The target is a putative hydrolase or acyltransferase of the alpha/beta superfamily, from Cytophagales.

Target sequence: MISFTKQGAGKPIILLHGFCETKEMWKIFSEQLSKSHKVYCLDLPGFGESSLKVSQLNLEEVAVTLHDWMEEQEIQKPIIIGHSLGGYVALAMAELMGSEIDGIGLFHSTAFADDQEKKHTRNKTITFIKKHGVEKFIDSFVPPLFSAQHQERLVEEIATLIQYGKKTAKKTVIAYIQAMRDRKDRFEVWKTFGGAKLMIAGTLDPAIKIEASKEHEPFATAYHELEGVGHMGMFEAKKPSLIYVLAFLEKGSTQI

Starting binder: KEKMTKLQRIQLFSFLKKVFKEIKNEDELKEILNSPKYKDILSEELFNLSIEYYRELGPSFAII

Here is the predicted structure of the unmutated complex.
């Protein structure tokens, strides 16, 4: 069962949250985008109010689940924008569905797979969560996602994200760390996908290095770097991020 | 038993992420956390937890 919100009318836009986030992270964006588009914000399987029936998964299975959900909702030719993990899922969906998707957006995300050092880090994180629990992990994980210069003004937003992230079941958290660790490289999907392609990157993103993001630019329809921004541009640089997304959606609407 | 504000706690975890890549051992971390900046605002629970983060994760701390 996939929990989601739906607002507005017109061309369909699907917003995918990141790891240990929920559809609520998109509230401000969806309110603005719904003035001109039909905006779907969903909880990925196991997060928020969406169910997860398995203890192990891969992103291909998540993509199939979301494809089935799209068919149930009669969503055709959407643009799909994903934050971090949500971008990995969007790429898996683009691979599965091809021209059934009009465009994809990577918001603080990447088409590359993890290198060996990152995979080792994933394994250490799983061990930590098994020993100390989800709450201690979320407490430490969320704050560094934000650039230090933005943390004071975003204290309440950060606290709210931590509160929501702590509600995630341990089995879900571990299953998705494993899925991210084991994900296939999808840079070829990024290069060859025929629809519109957006990337928004933070120059100080600790999780998605700006150098890796720059490699995506030659194949993007729109590529934007948010100066001084960490991993959370939808909060840290809300206005410019929204402007870039709206401009992309306008271009996507005219690309045939 | 001093308590950090929400902001101080947020800033601590960002600081730990940076520091864990720079220090050589746990004793250096203890020295930093016992400094005047943290001594009176860092609870015993959070002090011990910061040491556990270093022991278990080190430079891998707070990475997705």
């Amino acid at each position: 069962m996939i929990s989601f919100t739906k607002q507005g009318a017109g061309k369909p836009i699907i917003l995918l949250h990141g790891f240990c986030e929920t559809k609520e992270m998109w509230k401000i964006f969806s309110e603005q985008l719904s003035k001109s588009h039909k905006v779907y914000c969903l909880d990925l399987p196991g997060f928020g109010e969406s169910s997860l029936k398995v203890s192990q998964l891969n992103l291909e299975e998540v993509a199939v689940t979301l494809h089935d959900w799209m068919e149930e909702q009669e969503i055709q030719k959407p643009i799909i924008i994903g934050h971090s993990l949500g971008g990995y899922v969007a790429l898996a969906m683009a691979e599965l569905m091809g021209s059934e998707i009009d465009g994809i957006g990577l918001f603080h995300s990447t088409a590359f797979a993890d290198d060996q050092e990152k995979k080792h880090t994933r394994n250490k994180t799983i061990t930590f969560i098994k020993k100390h629990g989800v709450e201690k992990f979320i407490d430490s994980f969320v704050p560094p996602l934000f650039s230090a210069q933005h943390q004071e003004r975003l204290v309440e937003e950060i606290a709210t994200l931590i509160q929501y992230g702590k509600k995630t079941a341990k089995k879900t958290v571990i299953a998705y760390i494993q899925a991210m660790r084991d994900r296939k490289d999808r840079f070829e999907v990024w290069k060859t996908f025929g629809g519109a392609k957006l990337m928004i990157a933070g120059t100080l993103d600790p999780a998605i290095k700006i150098e890796a993001s720059k490699e995506h630019e030659p194949f993007a329809t729109a590529y934007h770097e948010l100066e001084g921004v960490g991993h959370m541009g939808m909060f840290e640089a809300k206005k410019p991020s929204l402007i870039y997304v709206l401009a992309f959606l306008e271009k996507g609407s005219t690309q045939i | 038993k001093e308590k950090m504000t929400k902001l101080q706690r947020i800033q601590l975890f960002s600081f730990l992420k940076k520091v864990f890549k720079e220090i050589k051992n746990e004793d250096e971390l203890k020295e930093i956390l016992n400094s005047p900046k943290y001594k009176d605002i860092l609870s015993e629970e959070l002090f011990n937890l910061s040491i556990e983060y270093y022991r278990e994760l080190g430079p891998s701390f707070a990475i997705i």

All structures and binding effects here are predicted from modelled interfaces rather than measured.

## Mutant 1

F13T/F61H changes two binder phenylalanines: Phe13 in helix 1, which lies against the target's Asp139, Ser140 and Pro143, and Phe61 in helix 4, which also meets Ser140. The predicted effect is strongly negative, and the parent sequence stays. The mutant cannot be placed reliably, so its contacts are unknown, but smaller, more polar groups may cover this patch poorly.

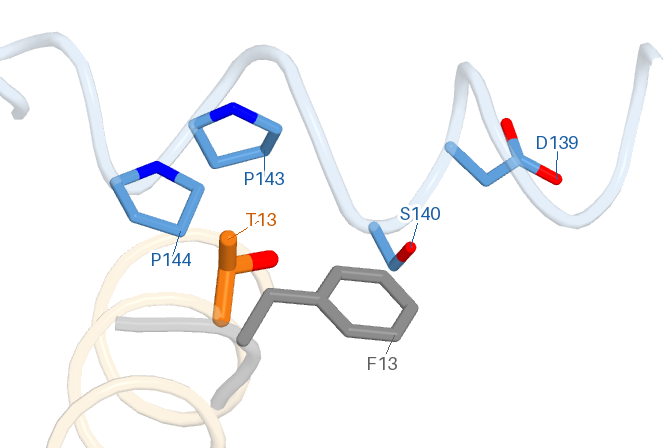
F13T laid onto the parent's pose near Asp139, Ser140, Pro143 and Pro144, with the old side chain gray, the new one orange and target residues blue. These views use one predicted model apiece and draw its polar contacts as dashes; only those that persist from model to model count as bonds in the text.

## Mutant 2

In I10F/Y53F, the binder's Ile10 starts against the target's Pro143, Gln151, Val155 and Ile158. Tyr53, in helix 3, touches target Phe128 and Ser140 and hydrogen-bonds to the Lys136 backbone. The mutant is predicted to bind more tightly and becomes the parent sequence.

Phe10 leaves Gln151 but reaches Ala159 and Ile162, while Phe53 keeps its ring contacts without the hydrogen bond. Fuller coverage of the hydrophobic patch by Phe10 is a plausible reason, though the two mutations cannot be separated.

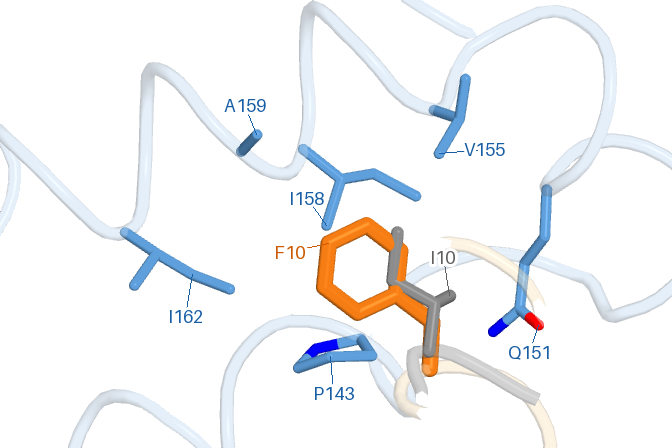
I10F beside target Pro143, Val155, Ile158, Ala159 and Ile162.

## Mutant 3

Q11E/S14G alters two helix 1 residues near the target's Gln151: Gln11 grazes it and Ser14 hydrogen-bonds to it. The pair is predicted to be very harmful and is dropped. Glu11 remains peripheral, and Gly14 only brushes target Pro144. The lost hydrogen bond may matter, as may glycine's tendency to loosen a helix.

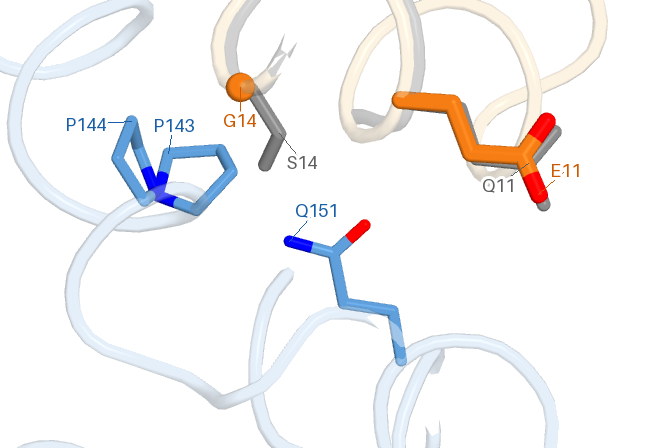
S14G and Q11E near target Pro143, Pro144 and Gln151.

## Mutant 4

Q11N/F13Y/I63D changes the binder's peripheral Gln11, along with Phe13, now against target Asp139, Ser140 and Pro144, and Ile63, against target Lys118 and Thr121. It is predicted to bind far worse, so the parent sequence stands.

Asn11 still hardly reaches the target, and Tyr13 adds Pro143. Residue 63 gains a backbone hydrogen bond to Lys118 as binder Ile64 loses one, but the aspartate sits near the target's like-charged Glu117. That repulsion and asparagine's poor helix propensity are both possible costs.

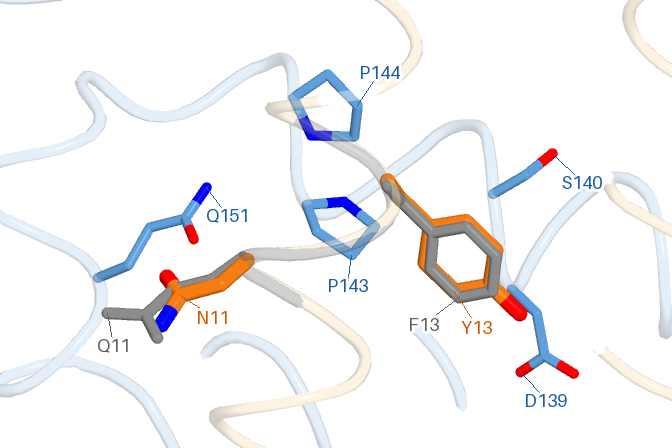
F13Y and Q11N with target Asp139, Ser140, Pro143, Pro144 and Gln151.

## Mutant 5

F10Y/S14P/F53M replaces the binder's Phe10 on the hydrophobic patch, Ser14 at target Gln151, and Phe53 against target Phe128 and Ser140. The combination is computed to be highly unfavorable and is set aside. Tyr10 and Met53 keep the same partners, whereas Pro14 trades the hydrogen bond for contact with target Pro144. Proline also disrupts helices, making it the leading suspect.

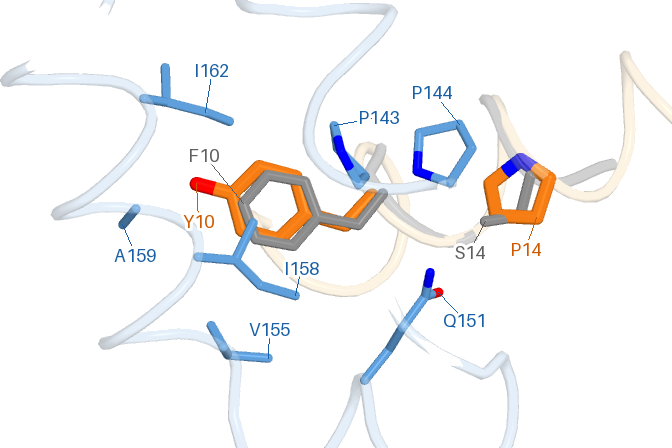
F10Y and S14P with target Pro144, Gln151, Val155, Ile158 and Ile162.

## Mutant 6

K6E/F10I/F53Y restores the starting residues at the binder's two phenylalanine contacts, 10 and 53, and reverses the charge of Lys6, which forms a salt bridge with target Glu156. Binding is predicted to be weaker, and the parent sequence is kept.

Glu6 touches target Val155 and Ala159 but has no salt bridge. Ile10 falls short of Ala159 and Ile162, while Tyr53 recovers its bond to the Lys136 backbone. The losses in helix 1 may outweigh that recovery.

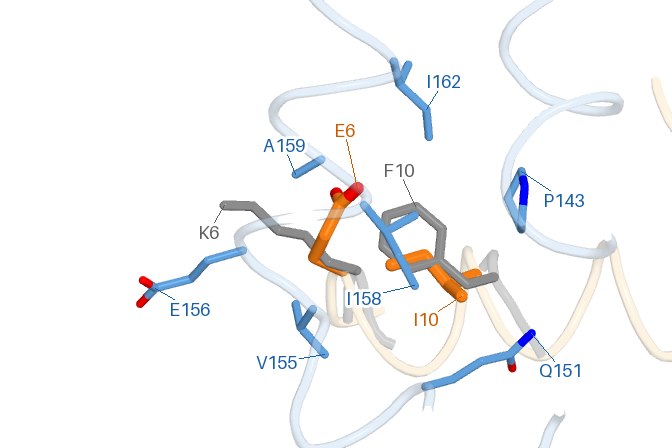
F10I and K6E near target Val155, Glu156, Ala159 and Ile162.

## Mutant 7

F53N/A62H changes the binder's Phe53, against target Phe128 and Ser140, and Ala62, against target Pro144. The predicted effect is sharply negative, and neither mutation is retained. No dependable binding mode emerges. Asparagine would give up a broad nonpolar surface, and histidine may be too large for alanine's place.

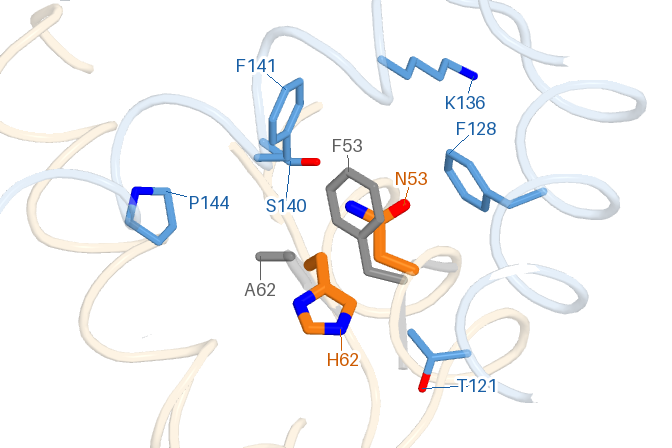
A62H and F53N laid onto the parent's pose near target Phe128, Ser140 and Pro144.

## Mutant 8

In L7M/S14P/E52D, the binder's Leu7 starts against target Gln151 and Glu152, Ser14 bonds to Gln151, and Glu52 touches target His132. This mutant is predicted to bind much more weakly and is discarded. Its placement is too uncertain to read contacts, but the recurrence of Pro14 fits the idea that helix 1 tolerates proline poorly.

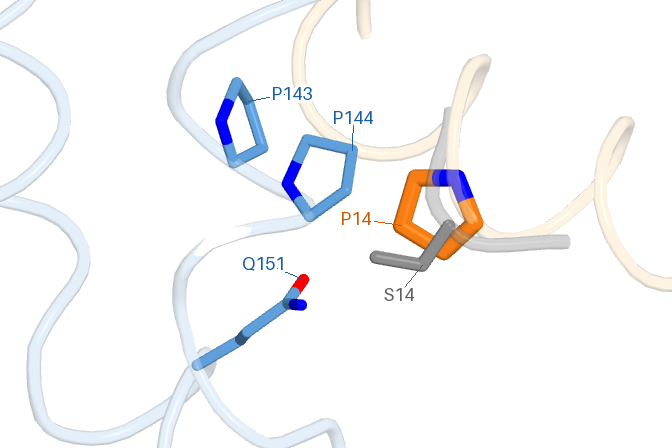
S14P near target Pro143, Pro144 and Gln151.

## Mutant 9

F10I/I64Y shrinks the binder's Phe10 on the hydrophobic patch and enlarges its terminal Ile64, which touches target Phe19, Phe141 and Ala207 and bonds through its backbone to Lys118. The pair is predicted to be harmful, leaving the parent sequence in place.

Tyr64 adds hydrogen bonds to target Arg122 and the Phe141 backbone and reaches Leu145, though it leaves Phe19. Ile10 again loses Ala159 and Ile162. With mutant 6, this suggests that position 10 benefits from a ring.

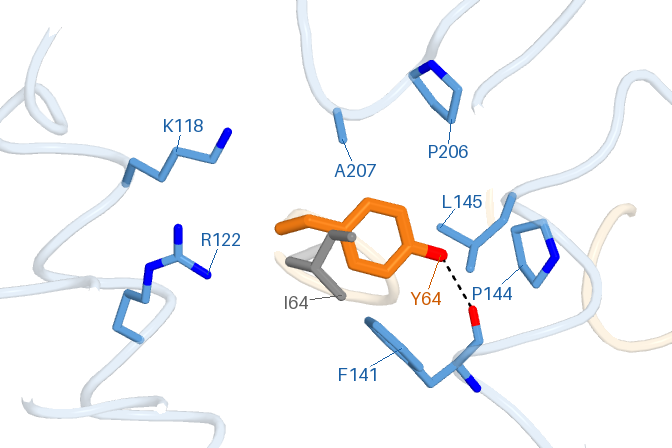
I64Y among target Lys118, Arg122, Phe141, Leu145 and Ala207.

## Mutant 10

L57K/I63M replaces the binder's Leu57, which rests against target Lys124 and Phe128, and Ile63, against target Lys118 and Thr121. The result is computed to be very unfavorable and is not carried forward. There is no trustworthy complex to inspect, but Lys57 would put a positive charge beside Lys124 and remove a hydrophobic partner from Phe128.

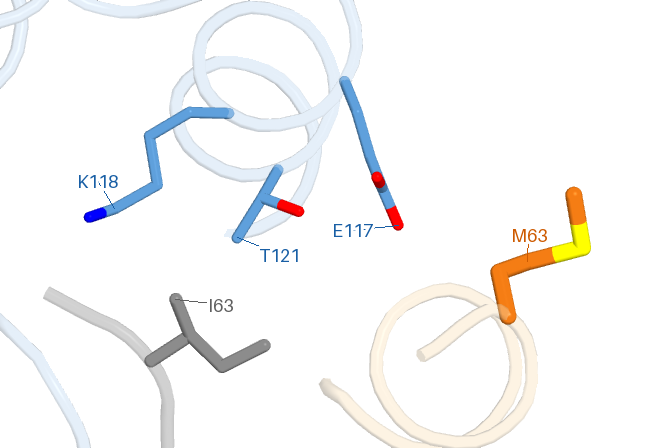
I63M laid onto the parent's pose near target Glu117, Lys118 and Thr121.

## Mutant 11

F13L/K17R changes the binder's Phe13, over target Asp139, Ser140 and Pro144, and Lys17, which only skims target Pro144 and Pro206. The mutant is predicted to bind worse, so the parent sequence remains.

Arg17 contacts both prolines and hydrogen-bonds to the Pro144 backbone, while Leu13 exchanges Asp139 for Pro143. A flat ring at 13 may suit this surface better, with arginine's additions unable to compensate.

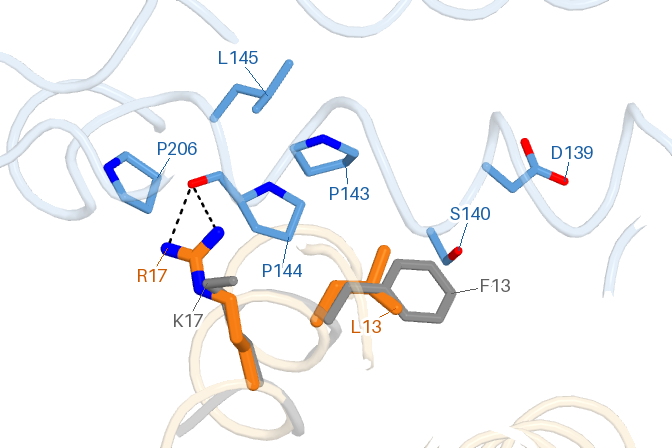
F13L and K17R with target Asp139, Ser140, Pro143, Pro144 and Pro206.

## Mutant 12

F10Y/I63V adds a hydroxyl to the binder's Phe10 on the hydrophobic patch and shortens Ile63 beside target Lys118 and Thr121. The pair is predicted to be harmless but brings no clear gain, and the parent sequence is unchanged.

Tyr10 covers much the same surface and hydrogen-bonds to the target's Ala159 backbone, while Val63 keeps both partners. This makes Tyr10 an unlikely cause of mutant 5's large decline.

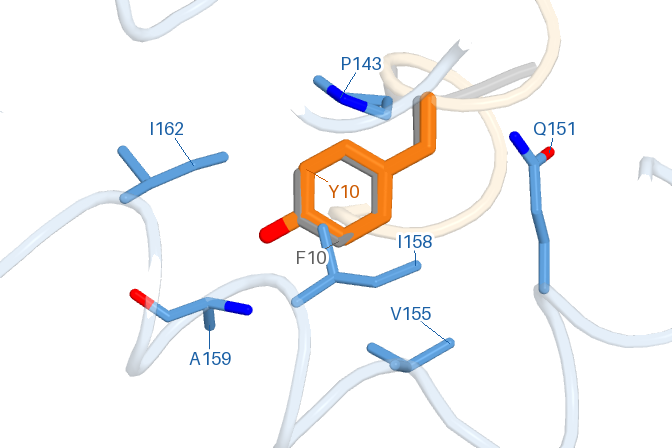
F10Y beside target Pro143, Val155, Ile158, Ala159 and Ile162.

## Mutant 13

R9M/E56L removes two binder charges: Arg9, in marginal contact with target Asp139, and Glu56, which touches target Phe128 and forms a salt bridge with Lys131. The predicted effect is negative, and both mutations are dropped.

Met9 has no consistent partner, and Leu56 keeps only Phe128. Binder Glu52 takes over the bridge to Lys131, but Leu57 and Ala62 lose their contacts with target Phe128 and Pro144, so the cost may extend beyond charge.

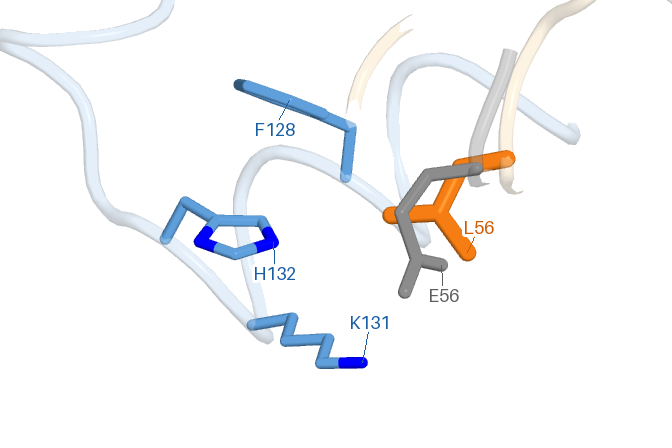
E56L near target Phe128, Lys131 and His132.

## Mutant 14

F13Y/E52A/I63D changes the binder's Phe13, over target Asp139, Ser140 and Pro144; Glu52, against target His132; and Ile63, against target Lys118 and Thr121. Together they are predicted to be helpful, and this becomes the parent sequence.

Tyr13 keeps the same partners. Ala52 largely withdraws from His132, and binder Glu56 now touches and hydrogen-bonds to that histidine. Residue 63 again takes over the backbone bond to Lys118, with its aspartate near Glu117. Mutant 4 shares F13Y/I63D, so the opposite outcomes point to Q11N being costly, E52A being useful, or both.

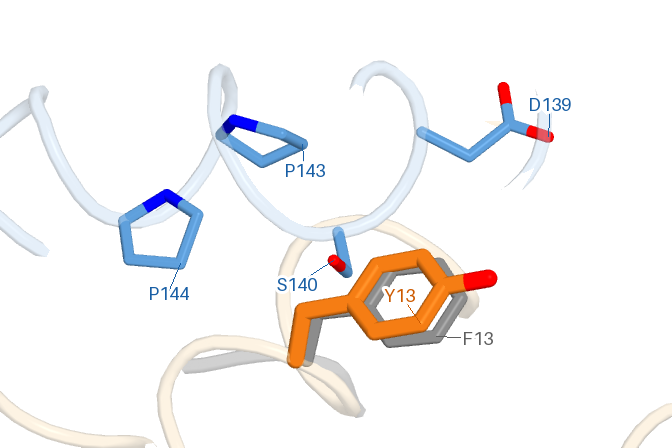
F13Y with target Asp139, Ser140, Pro143 and Pro144.

## Mutant 15

K17V/S60D/I64F replaces the binder's Lys17, against target Pro144; Ser60, which touches target Thr121 and hydrogen-bonds to Lys124; and Ile64, against target Phe137 and Phe141. It is predicted to bind more weakly and is not adopted.

Val17 keeps Pro144. Phe64 adds target Phe19 and Thr125 and takes the backbone bond to Lys118 from binder Asp63. Asp60 bonds to Thr121 instead of Lys124 and brings a second negative charge close to Glu117, which may outweigh the added packing.

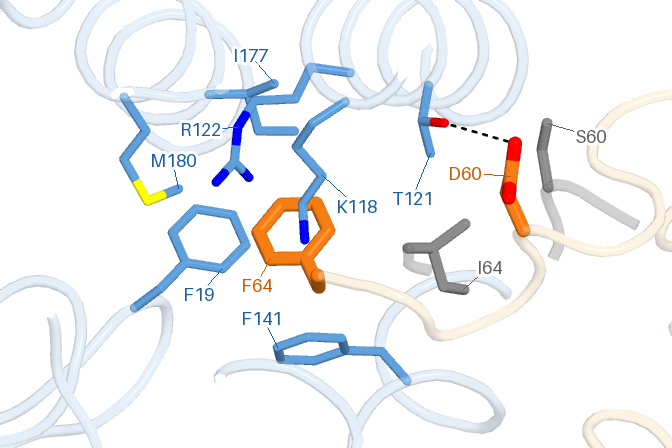
I64F and S60D with target Phe19, Lys118, Thr121 and Phe141.

## What the target wants

The best design is mutant 14, which carries I10F/F13Y/E52A/Y53F/I63D relative to the start. It is predicted to bind better than the starting binder, with a confidently modelled interface.

Final binder: KEKMTKLQRFQLYSFLKKVFKEIKNEDELKEILNSPKYKDILSEELFNLSIAFYRELGPSFADI

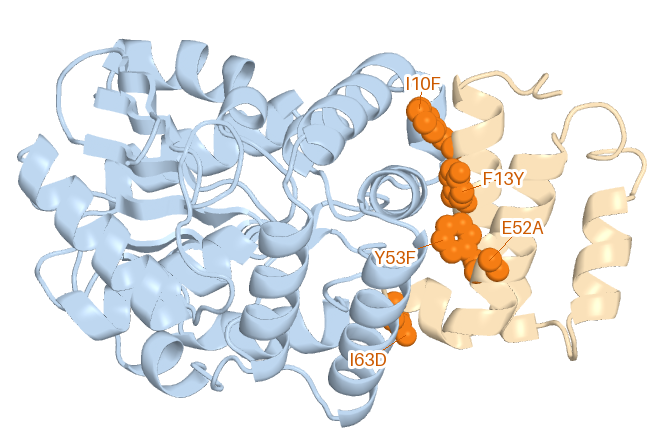
The final complex, with the target pale blue, the binder pale orange and side chains that differ from the start as orange spheres.

Every mutant combines mutations, so individual preferences are inferences. The predictions favor phenylalanine or tyrosine at binder position 10, covering the target's Pro143, Val155, Ile158, Ala159 and Ile162, and another aromatic ring at 13, over Asp139, Ser140 and Pro144. They also favor keeping Phe53 and Leu57 against target Phe128, and Phe61 against Ser140.

Around those contacts, the favored polar pairs are binder Lys6 with target Glu156, Ser14 with Gln151, Glu56 with Lys131 and His132, and Ser60 with Lys124. Position 52 can be small, and 63 accepts isoleucine, valine or, in the right context, aspartate.

The predictions argue against proline or glycine at 14, small polar replacements for the aromatic rings, lysine at 57 and a further acidic residue near target Glu117. Larger residues at 17 or 64 add contacts but bring no predicted gain in the combinations tried.